Researcher: The target is a DUF1476 domain-containing protein from Alphaproteobacteria, possibly a single domain of it: MTTFDKREEGFERKFALDEEQKFKAEARRSKLLGLWVADKLGLSGDAAAAYAKEVVVADLEEAGDADVVRKVTKDLADKGITLPETELRAKMTELYAQAVQEVKAGI

The starting binder is a nanobody: EVQLQASGGGLVQPGGSLRLSCAASGITGRILLMSWYRQAPGKQREVVATIFSFGLILYQDSVEGRFTISRDMAKNTVYLQMNSLKPEDTAVYFCNAIAGSPPRQRYWGQGTQVTVSS

Co-folded model of the target and the binder:
């Protein structure tokens, strides 16, 4: 017996987030990114949480992620840290995948 | 036709309170978030408070503890309770919503003036 009759396409429902869940994952990704960048900026505790909030807010300002990329790049550069956009975008992709798994798991 | 109308602004003394409301109509699809923005003369528009459909609430640091965002899901209405108002809170306040399936759409409302002065 194959797993086909037991929801072989079940992965589609596991991957198929509705629009609200996708939006939640995007916000969570921006929070995760903010915390990761805050560590590079030497921030901790409440300051790191506040920075992560700024990143989530920047994500809200226009469609796509351009405002987030600009903010993070500038904030790091102000501390003498160069993060190439390609590396930043790769990290964002990694964190989005993590955020999707967390949303699916209810955490 | 999508319409968002902010109301409840006015003139108030420092330390006073106002409650803004914004009713959304004509939106097809799910509302994913609603926000309050404000714009003071000569300044850029800034986000004040946001409430997500999934319950997350974010406040600008300068208003946290003084302002409370809430919503009535049955009426597609968002509120901003503003307490302990300061002259620095003087601005035109706008409501905003993001809604829909891809592509998502952002809708802006007409503003309401809030003036805090002696």
């Amino acid at each position: 017996m194959t797993t086909f009759d037991k929801r072989e396409e079940g992965f589609e429902r596991k991957f198929a987030l509705d629009e609200e869940q996708k939006f939640k994952a995007e916000a969570r990704r921006s929070k995760l990114l903010g915390l990761w960048v805050a560590d590079k900026l030497g921030l901790s505790g409440d300051a790191a949480a506040a920075y992560a909030k700024e990143v989530v807010v920047a994500d809200l300002e226009e469609a796509g992620d351009a405002d987030v990329v600009r903010k993070v790049t500038k904030d790091l550069a102000d501390k003498g840290i160069t993060l190439p956009e390609t590396e930043l975008r790769a990290k964002m992709t990694e964190l989005y995948a993590q955020a999707v798994q967390e949303v699916k798991a209810g955490i | 036709e999508v319409q968002l109308q902010a109301s409840g602004g006015g003139l108030v003394q420092p330390g006073g309170s106002l409650r803004l409301s914004c009713a959304a109509s004509g939106i097809t699809g799910r509302i994913l978030l609603m926000s309050w923005y404000r714009q003071a003369p000569g300044k850029q528009r800034e986000v004040v408070a946001t409430i997500f459909s999934f319950g997350l609430i974010l406040y600008q640091d300068s208003v946290e503890g003084r302002f409370t965002i809430s919503r009535d899901m049955a009426k597609n209405t968002v509120y901003l309770q503003m307490n302990s108002l300061k002259p620095e809170d003087t601005a035109v306040y706008f409501c905003n919503a993001i809604a829909g399936s891809p592509p998502r759409q952002r809708y802006w409302g007409q503003g309401t003036q809030v003036t805090v002065s002696s």

Where do they meet?

Modeller: On a mostly helical surface of the target, where hydrophobic Phe23 and Leu60 lie among charged residues. Numbering runs sequentially along each chain, without an antibody scheme. Every structure and effect on binding here comes from computation, not experiment.

The binder's Leu32 and Leu33 in CDR1, and Phe52 and Phe54 in CDR2, gather around target Phe23. Binder Arg30 and Ser53 engage target Glu20, while Arg104 in CDR3 forms salt bridges with target Glu19 and Glu26. Framework residues Asp61 and Glu64 pair with target Lys53.

Researcher: Is the interaction likely to be reinforced by F52Q with S53R?

Modeller: No, likely undermined, and severely. In the starting design, binder Phe52 lies against target Phe23 and Leu60, and Ser53 hydrogen-bonds to target Glu20. The mutant cannot be placed reliably, so its contacts are unknown. Lost hydrophobic cover or crowding by arginine could be responsible. The starting sequence remains the working design.

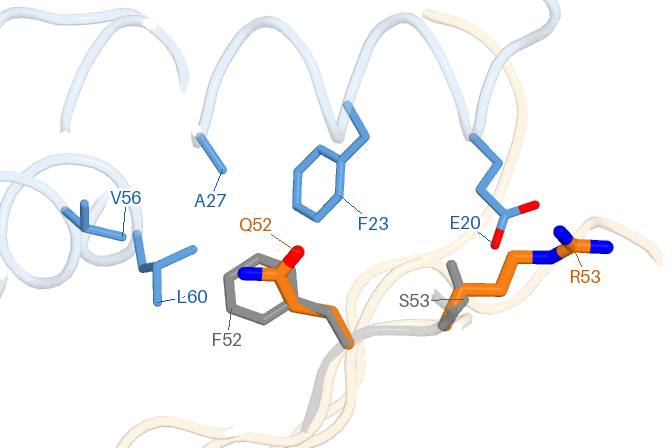
F52Q and S53R are laid onto the earlier pose near target Glu20, Phe23 and Leu60, with old side chains gray, new ones orange and target residues blue. These views use one predicted model apiece and draw its polar contacts as dashes; some don't hold up in repeat predictions, and the text doesn't count them.

Researcher: Should I expect F54Y to boost binding?

Modeller: No, expect essentially no change. Binder Phe54 touches target Phe23 and Lys24, whereas tyrosine touches Glu20 and Lys24. Elsewhere, binder Tyr37 gains a hydrogen bond to target Glu61, and binder Ser53 fits less closely against target Glu20. Keeping an aromatic ring seems to allow an even trade of contacts. The swap is not kept.

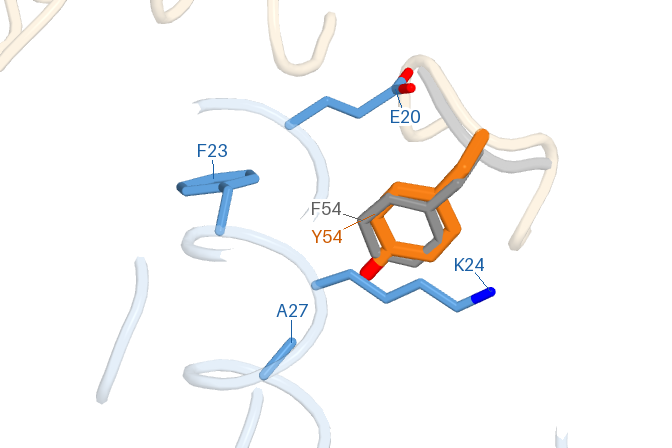
F54Y is shown beside target Glu20, Phe23, Lys24 and Ala27.

Researcher: What is your verdict on F54Q: a help, a hindrance, or neither?

Modeller: A large hindrance, by the prediction. The ring that meets target Phe23 and Lys24 is gone, and no dependable binding arrangement emerges. Since tyrosine is tolerated, I infer that this spot needs a broad, flat surface that flexible, polar glutamine cannot supply. The working design is unchanged.

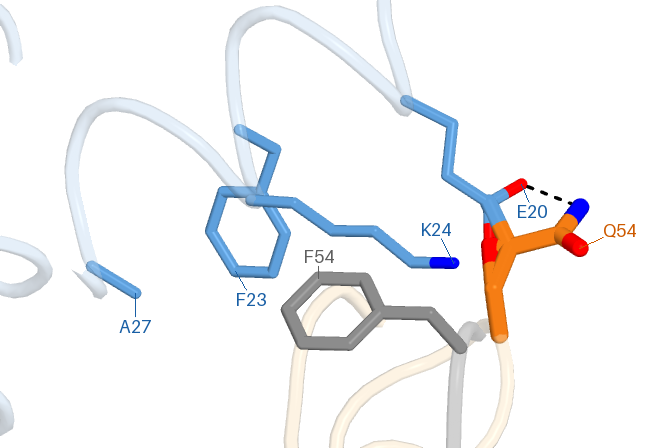
F54Q is shown with target Glu20, Phe23, Lys24 and Ala27.

Researcher: How would you describe the impact of P102R with R106K, both in CDR3?

Modeller: Negative, most likely. Binder Pro102 rests against target Glu19. Its replacement forms a salt bridge with target Glu26 instead, leaving binder Ser101 to meet Glu19. Lys106 keeps the arginine's hydrogen bond to the backbone of target Leu60 and adds one to that of Glu61. These contacts do not explain the decline, though losing proline's rigidity might. Neither swap is kept.

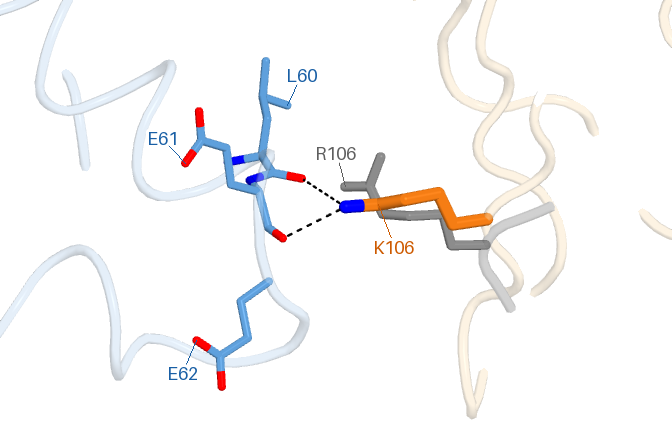
R106K is shown near target Leu60, Glu61 and Glu62.

Researcher: Is I98T likely to reinforce the interaction?

Modeller: No, it is likely to undermine it greatly. Ile98, in the binder's CDR3, only grazes target Phe23. Threonine makes no lasting contact, and binder Pro102 also loses its hold on target Glu19. Such a large cost for so light a contact suggests that isoleucine supports the loop's shape. Ile98 stays.

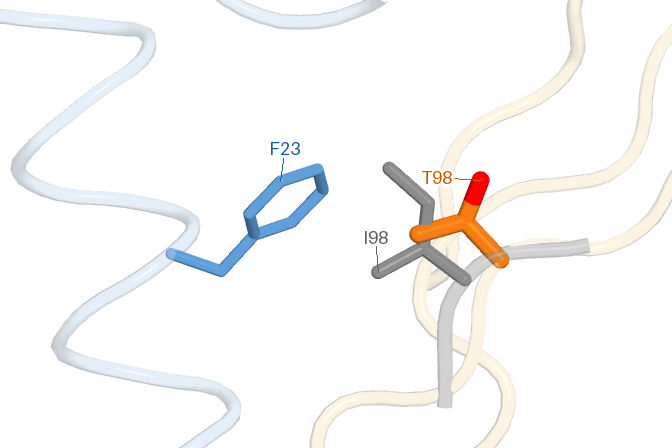
I98T is shown next to target Phe23.

Researcher: Should I expect a boost from F54W?

Modeller: Yes, a boost is likely. Tryptophan preserves the phenylalanine's contacts with target Phe23 and Lys24 and extends to Glu20 and Ala27, although binder Ser53 sits less snugly against Glu20. The larger ring system plausibly covers more of the helix face, consistent with the aromatic preference at this position. This mutant becomes the working design.

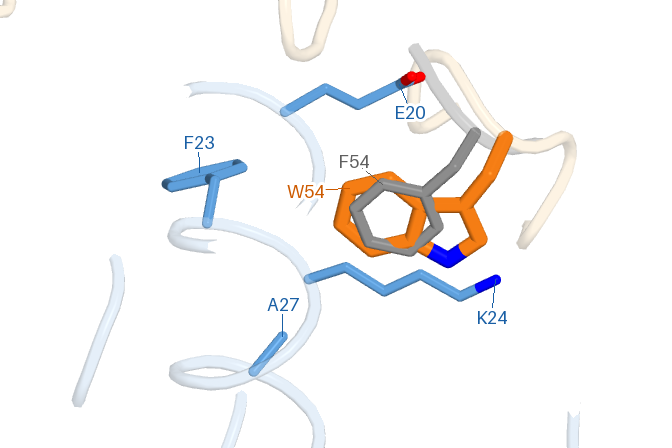
F54W is shown among target Glu20, Phe23, Lys24 and Ala27.

Researcher: Is G100R a help, a hindrance, or neither for binding?

Modeller: A major predicted hindrance. Gly100 in the binder's CDR3 just brushes target Glu19, and arginine makes fuller contact there, but without a salt bridge. The added contact does not account for the loss. Perhaps the loop needs glycine's small size or backbone freedom. The swap is dropped.

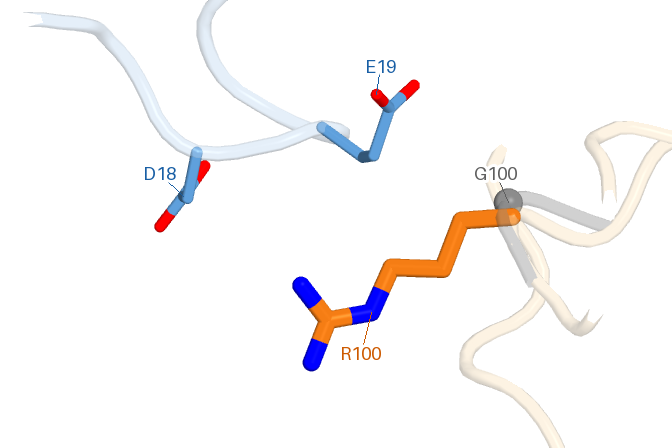
G100R is shown near target Asp18 and Glu19.

Researcher: What impact do R30K and R104L have together?

Modeller: Strongly negative, most likely. Binder Arg30 pairs with target Glu20, while Arg104 bridges target Glu19 and Glu26 and leans on Phe23. The mutant has no trustworthy placement. Lysine retains a positive charge and leucine does not, which makes R104L the more obvious suspect, but this pair cannot separate them. Both arginines stay.

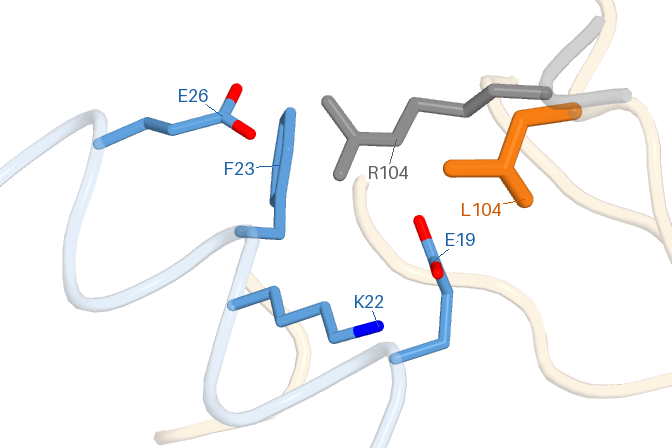
R104L is laid onto the earlier pose beside target Glu19, Lys22, Phe23 and Glu26.

Researcher: Is the interaction likely to be reinforced by R104S alone?

Modeller: No, likely undermined by a wide margin. Serine gives up the salt bridges to target Glu19 and Glu26 and the contact with Phe23. Binder Ile98 settles against Phe23, and binder Ser101 gains a backbone hydrogen bond to Glu19, but these do not compensate. Arginine appears to suit this spot because it offers both positive charge for the acids and a long side chain for the ring. It remains in the working design.

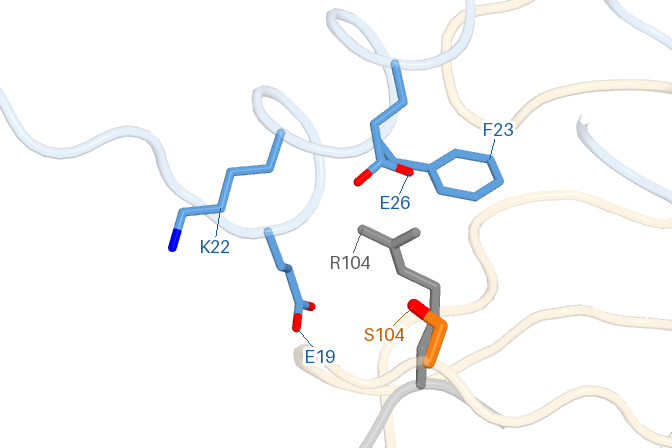
R104S is shown with target Glu19, Lys22, Phe23 and Glu26.

Researcher: Should I expect W54E with R104Y to boost binding?

Modeller: No, expect a steep decline. The binder loses both the tryptophan spanning target Glu20, Phe23, Lys24 and Ala27 and the arginine paired with Glu19 and Glu26. The resulting complex is too uncertain to read. Adding negative charge while removing positive charge probably suits this acidic patch poorly, though each swap's share is unknown. Neither is carried forward.

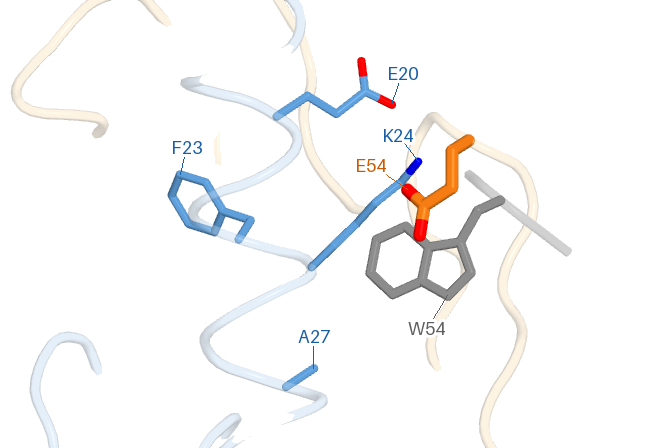
W54E is shown beside target Glu20, Phe23, Lys24 and Ala27.

Researcher: Could you give me your verdict on P103G?

Modeller: Neither help nor hindrance, in the prediction. Binder Pro103 has no persistent contact with the target, and nor does glycine. Even next to Arg104, this CDR3 position seems to tolerate added flexibility. With nothing gained, the working design keeps proline.

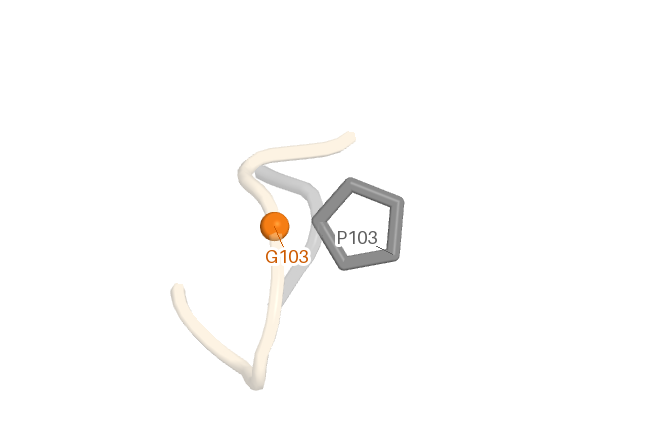
P103G is shown with no target residue close enough to be drawn.

Researcher: How would you describe the impact of F52Y with S53Q?

Modeller: Negative, most likely. Tyrosine still meets target Phe23 but exchanges Leu60 for Ala27. Glutamine touches target Glu20 without the serine's hydrogen bond. Meanwhile, target Leu60 loses contact with binder Leu33 and gains it with binder Thr50. Either the rearranged hydrophobic contacts or the missing hydrogen bond could explain the decline. Both swaps are set aside.

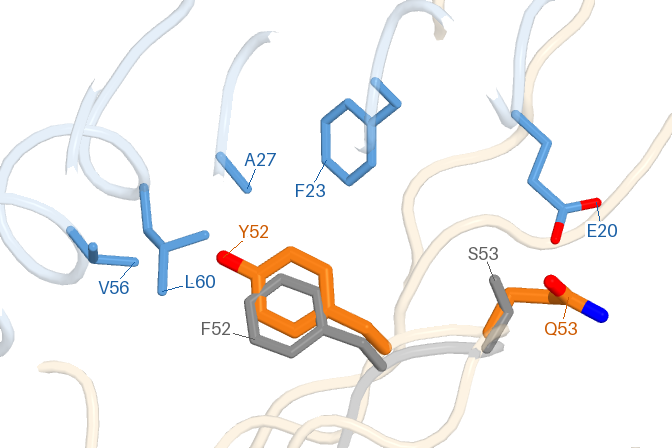
F52Y and S53Q are shown near target Glu20, Phe23, Ala27 and Leu60.

Researcher: Is R106N likely to reinforce the interaction?

Modeller: No, it likely leaves it as is. Binder Arg106 hydrogen-bonds to the backbone of target Leu60, while the shorter asparagine finds no stable partner. That bond apparently contributes little, perhaps because water can satisfy the same groups. The working design retains Arg106.

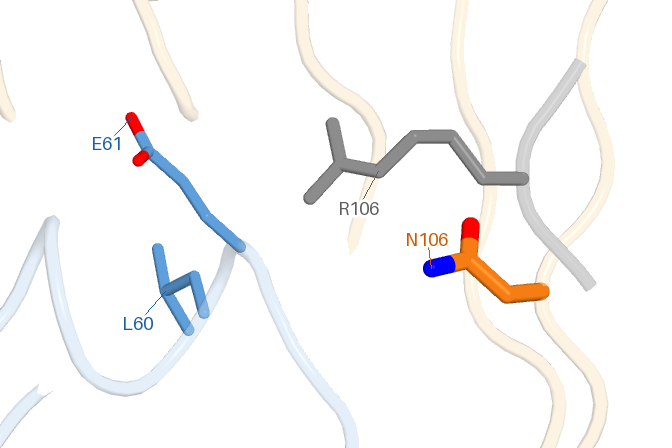
R106N is shown beside target Leu60 and Glu61.

Researcher: Should I expect F52V to boost binding?

Modeller: No, expect a decline. Binder Phe52 reaches both Phe23 and Leu60 on the target, whereas valine only skims Leu60. Binder Ser53 sits more closely against target Glu20, and binder Arg106 gains contact and a backbone hydrogen bond with target Glu61, without making up the loss. Hydrophobic character alone seems insufficient without the ring's reach. Phe52 stays.

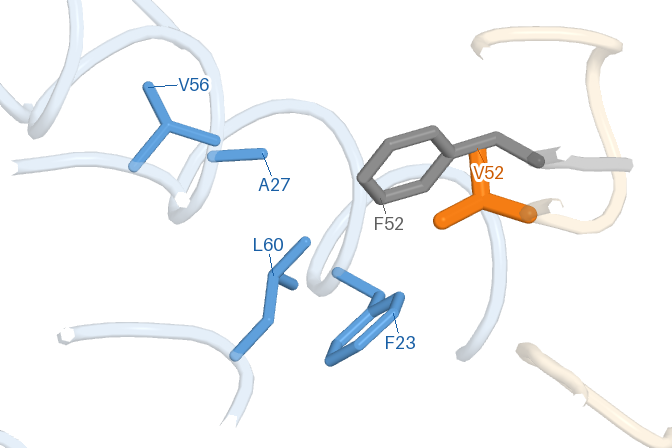
F52V is shown with target Phe23, Ala27, Val56 and Leu60.

Researcher: And L33G with Y59L: a help, a hindrance, or neither?

Modeller: A predicted help. Glycine gives up the contacts that binder Leu33 makes with target Phe23 and Leu60, but binder Ile98 now presses against Phe23, and binder Thr50 against Leu60. Binder Arg106 also picks up target Glu62. In CDR2, Leu59 keeps the tyrosine's backbone hydrogen bond to target Lys53.

Removing bulk may let neighbouring residues settle closer, but neither swap appears alone, so the credit belongs to the pair. Both join F54W in the working design.

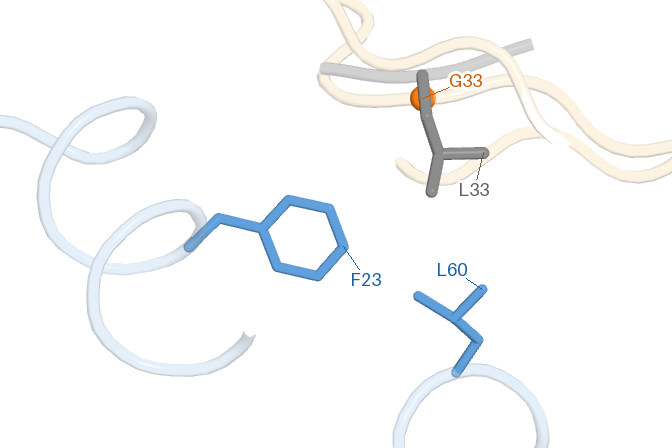
L33G is shown near target Phe23 and Leu60.

Researcher: What is the impact of A99V with R106N?

Modeller: Negligible, most likely. Neither alanine nor valine at binder position 99 engages the target consistently. Asn106 hydrogen-bonds to the backbone of target Leu60, as arginine does, and to that of Glu61, but gives up contact with Glu62 and Ala63. Binder Arg104 also loses its salt bridge to target Glu19. The gains and losses may cancel, and neither swap is adopted.

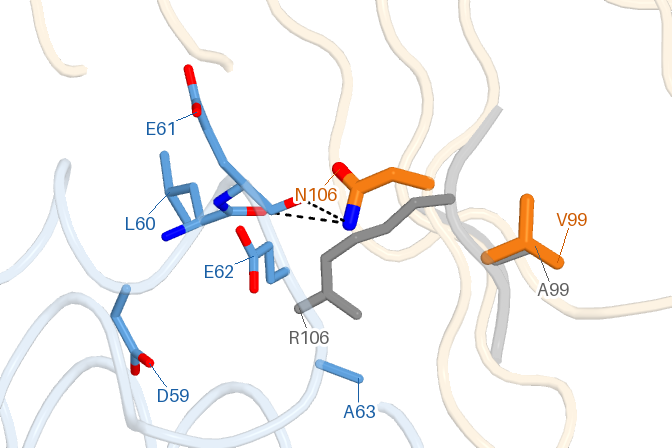
A99V and R106N are shown with target Asp59 through Ala63.

Researcher: Is the interaction likely to be reinforced by S53P?

Modeller: No, likely undermined, and badly. Binder Ser53 hydrogen-bonds to target Glu20. Proline still touches that residue, but has neither a hydroxyl nor a backbone NH to donate a bond. Binder Trp54 also loses target Ala27, and binder Arg106 loses target Ala63, so proline may distort CDR2 and shift the wider fit. Ser53 stays.

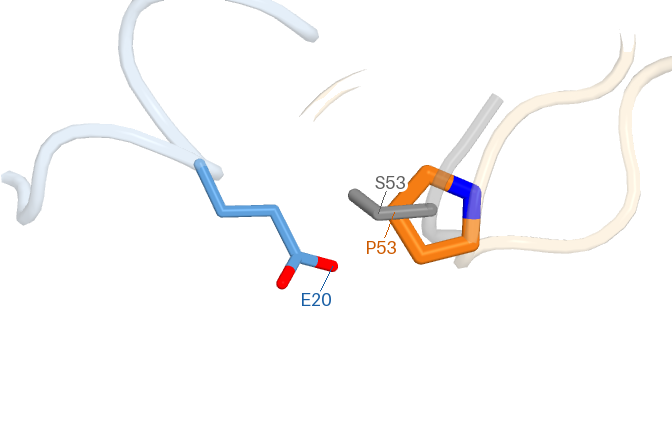
S53P is shown beside target Glu20.

Researcher: Which design comes out best overall?

Modeller: The one carrying L33G, F54W and Y59L. It is predicted to bind far better than the start, and its interface is modelled with confidence.

Its sequence is: EVQLQASGGGLVQPGGSLRLSCAASGITGRILGMSWYRQAPGKQREVVATIFSWGLILLQDSVEGRFTISRDMAKNTVYLQMNSLKPEDTAVYFCNAIAGSPPRQRYWGQGTQVTVSS

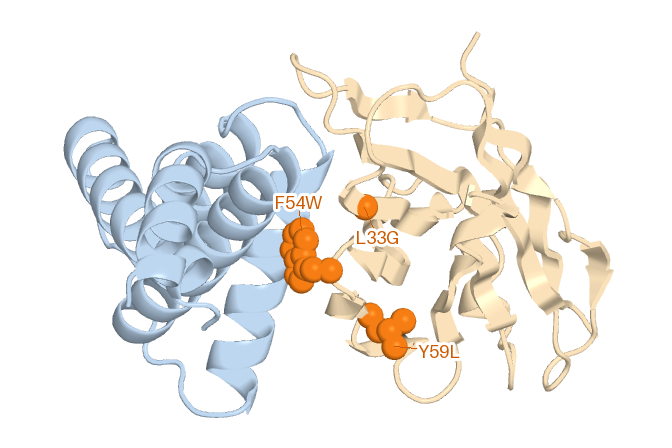
The whole final complex is shown with the target pale blue, the binder pale orange and the swaps L33G, F54W and Y59L as orange spheres.

Researcher: So what does this target want from a binder?

Modeller: The predictions favor aromatic cover around target Phe23. At binder position 52, phenylalanine spans target Phe23 and Leu60, where valine falls short. At binder position 54, tryptophan does best of those tried, phenylalanine and tyrosine come next, and glutamine fares far worse.

They also favor positive charge and hydrogen-bond donors facing the target's glutamates, most clearly binder Arg104 beside Glu19 and Glu26, and the small Ser53 beside Glu20. The salt bridges from binder Arg30 to target Glu20, and from binder Asp61 and Glu64 to target Lys53, persist in the final design, though no mutant isolates their value.

In CDR3, the predictions favor keeping Ile98 and Gly100, even where their contacts look light, while positions 103 and 106 allow some latitude. Less bulk can also work, as with Gly33 and Leu59 together. They argue against removing the CDR2 aromatics, putting proline at binder position 53, giving up Arg104, or assuming that an extra contact means better binding.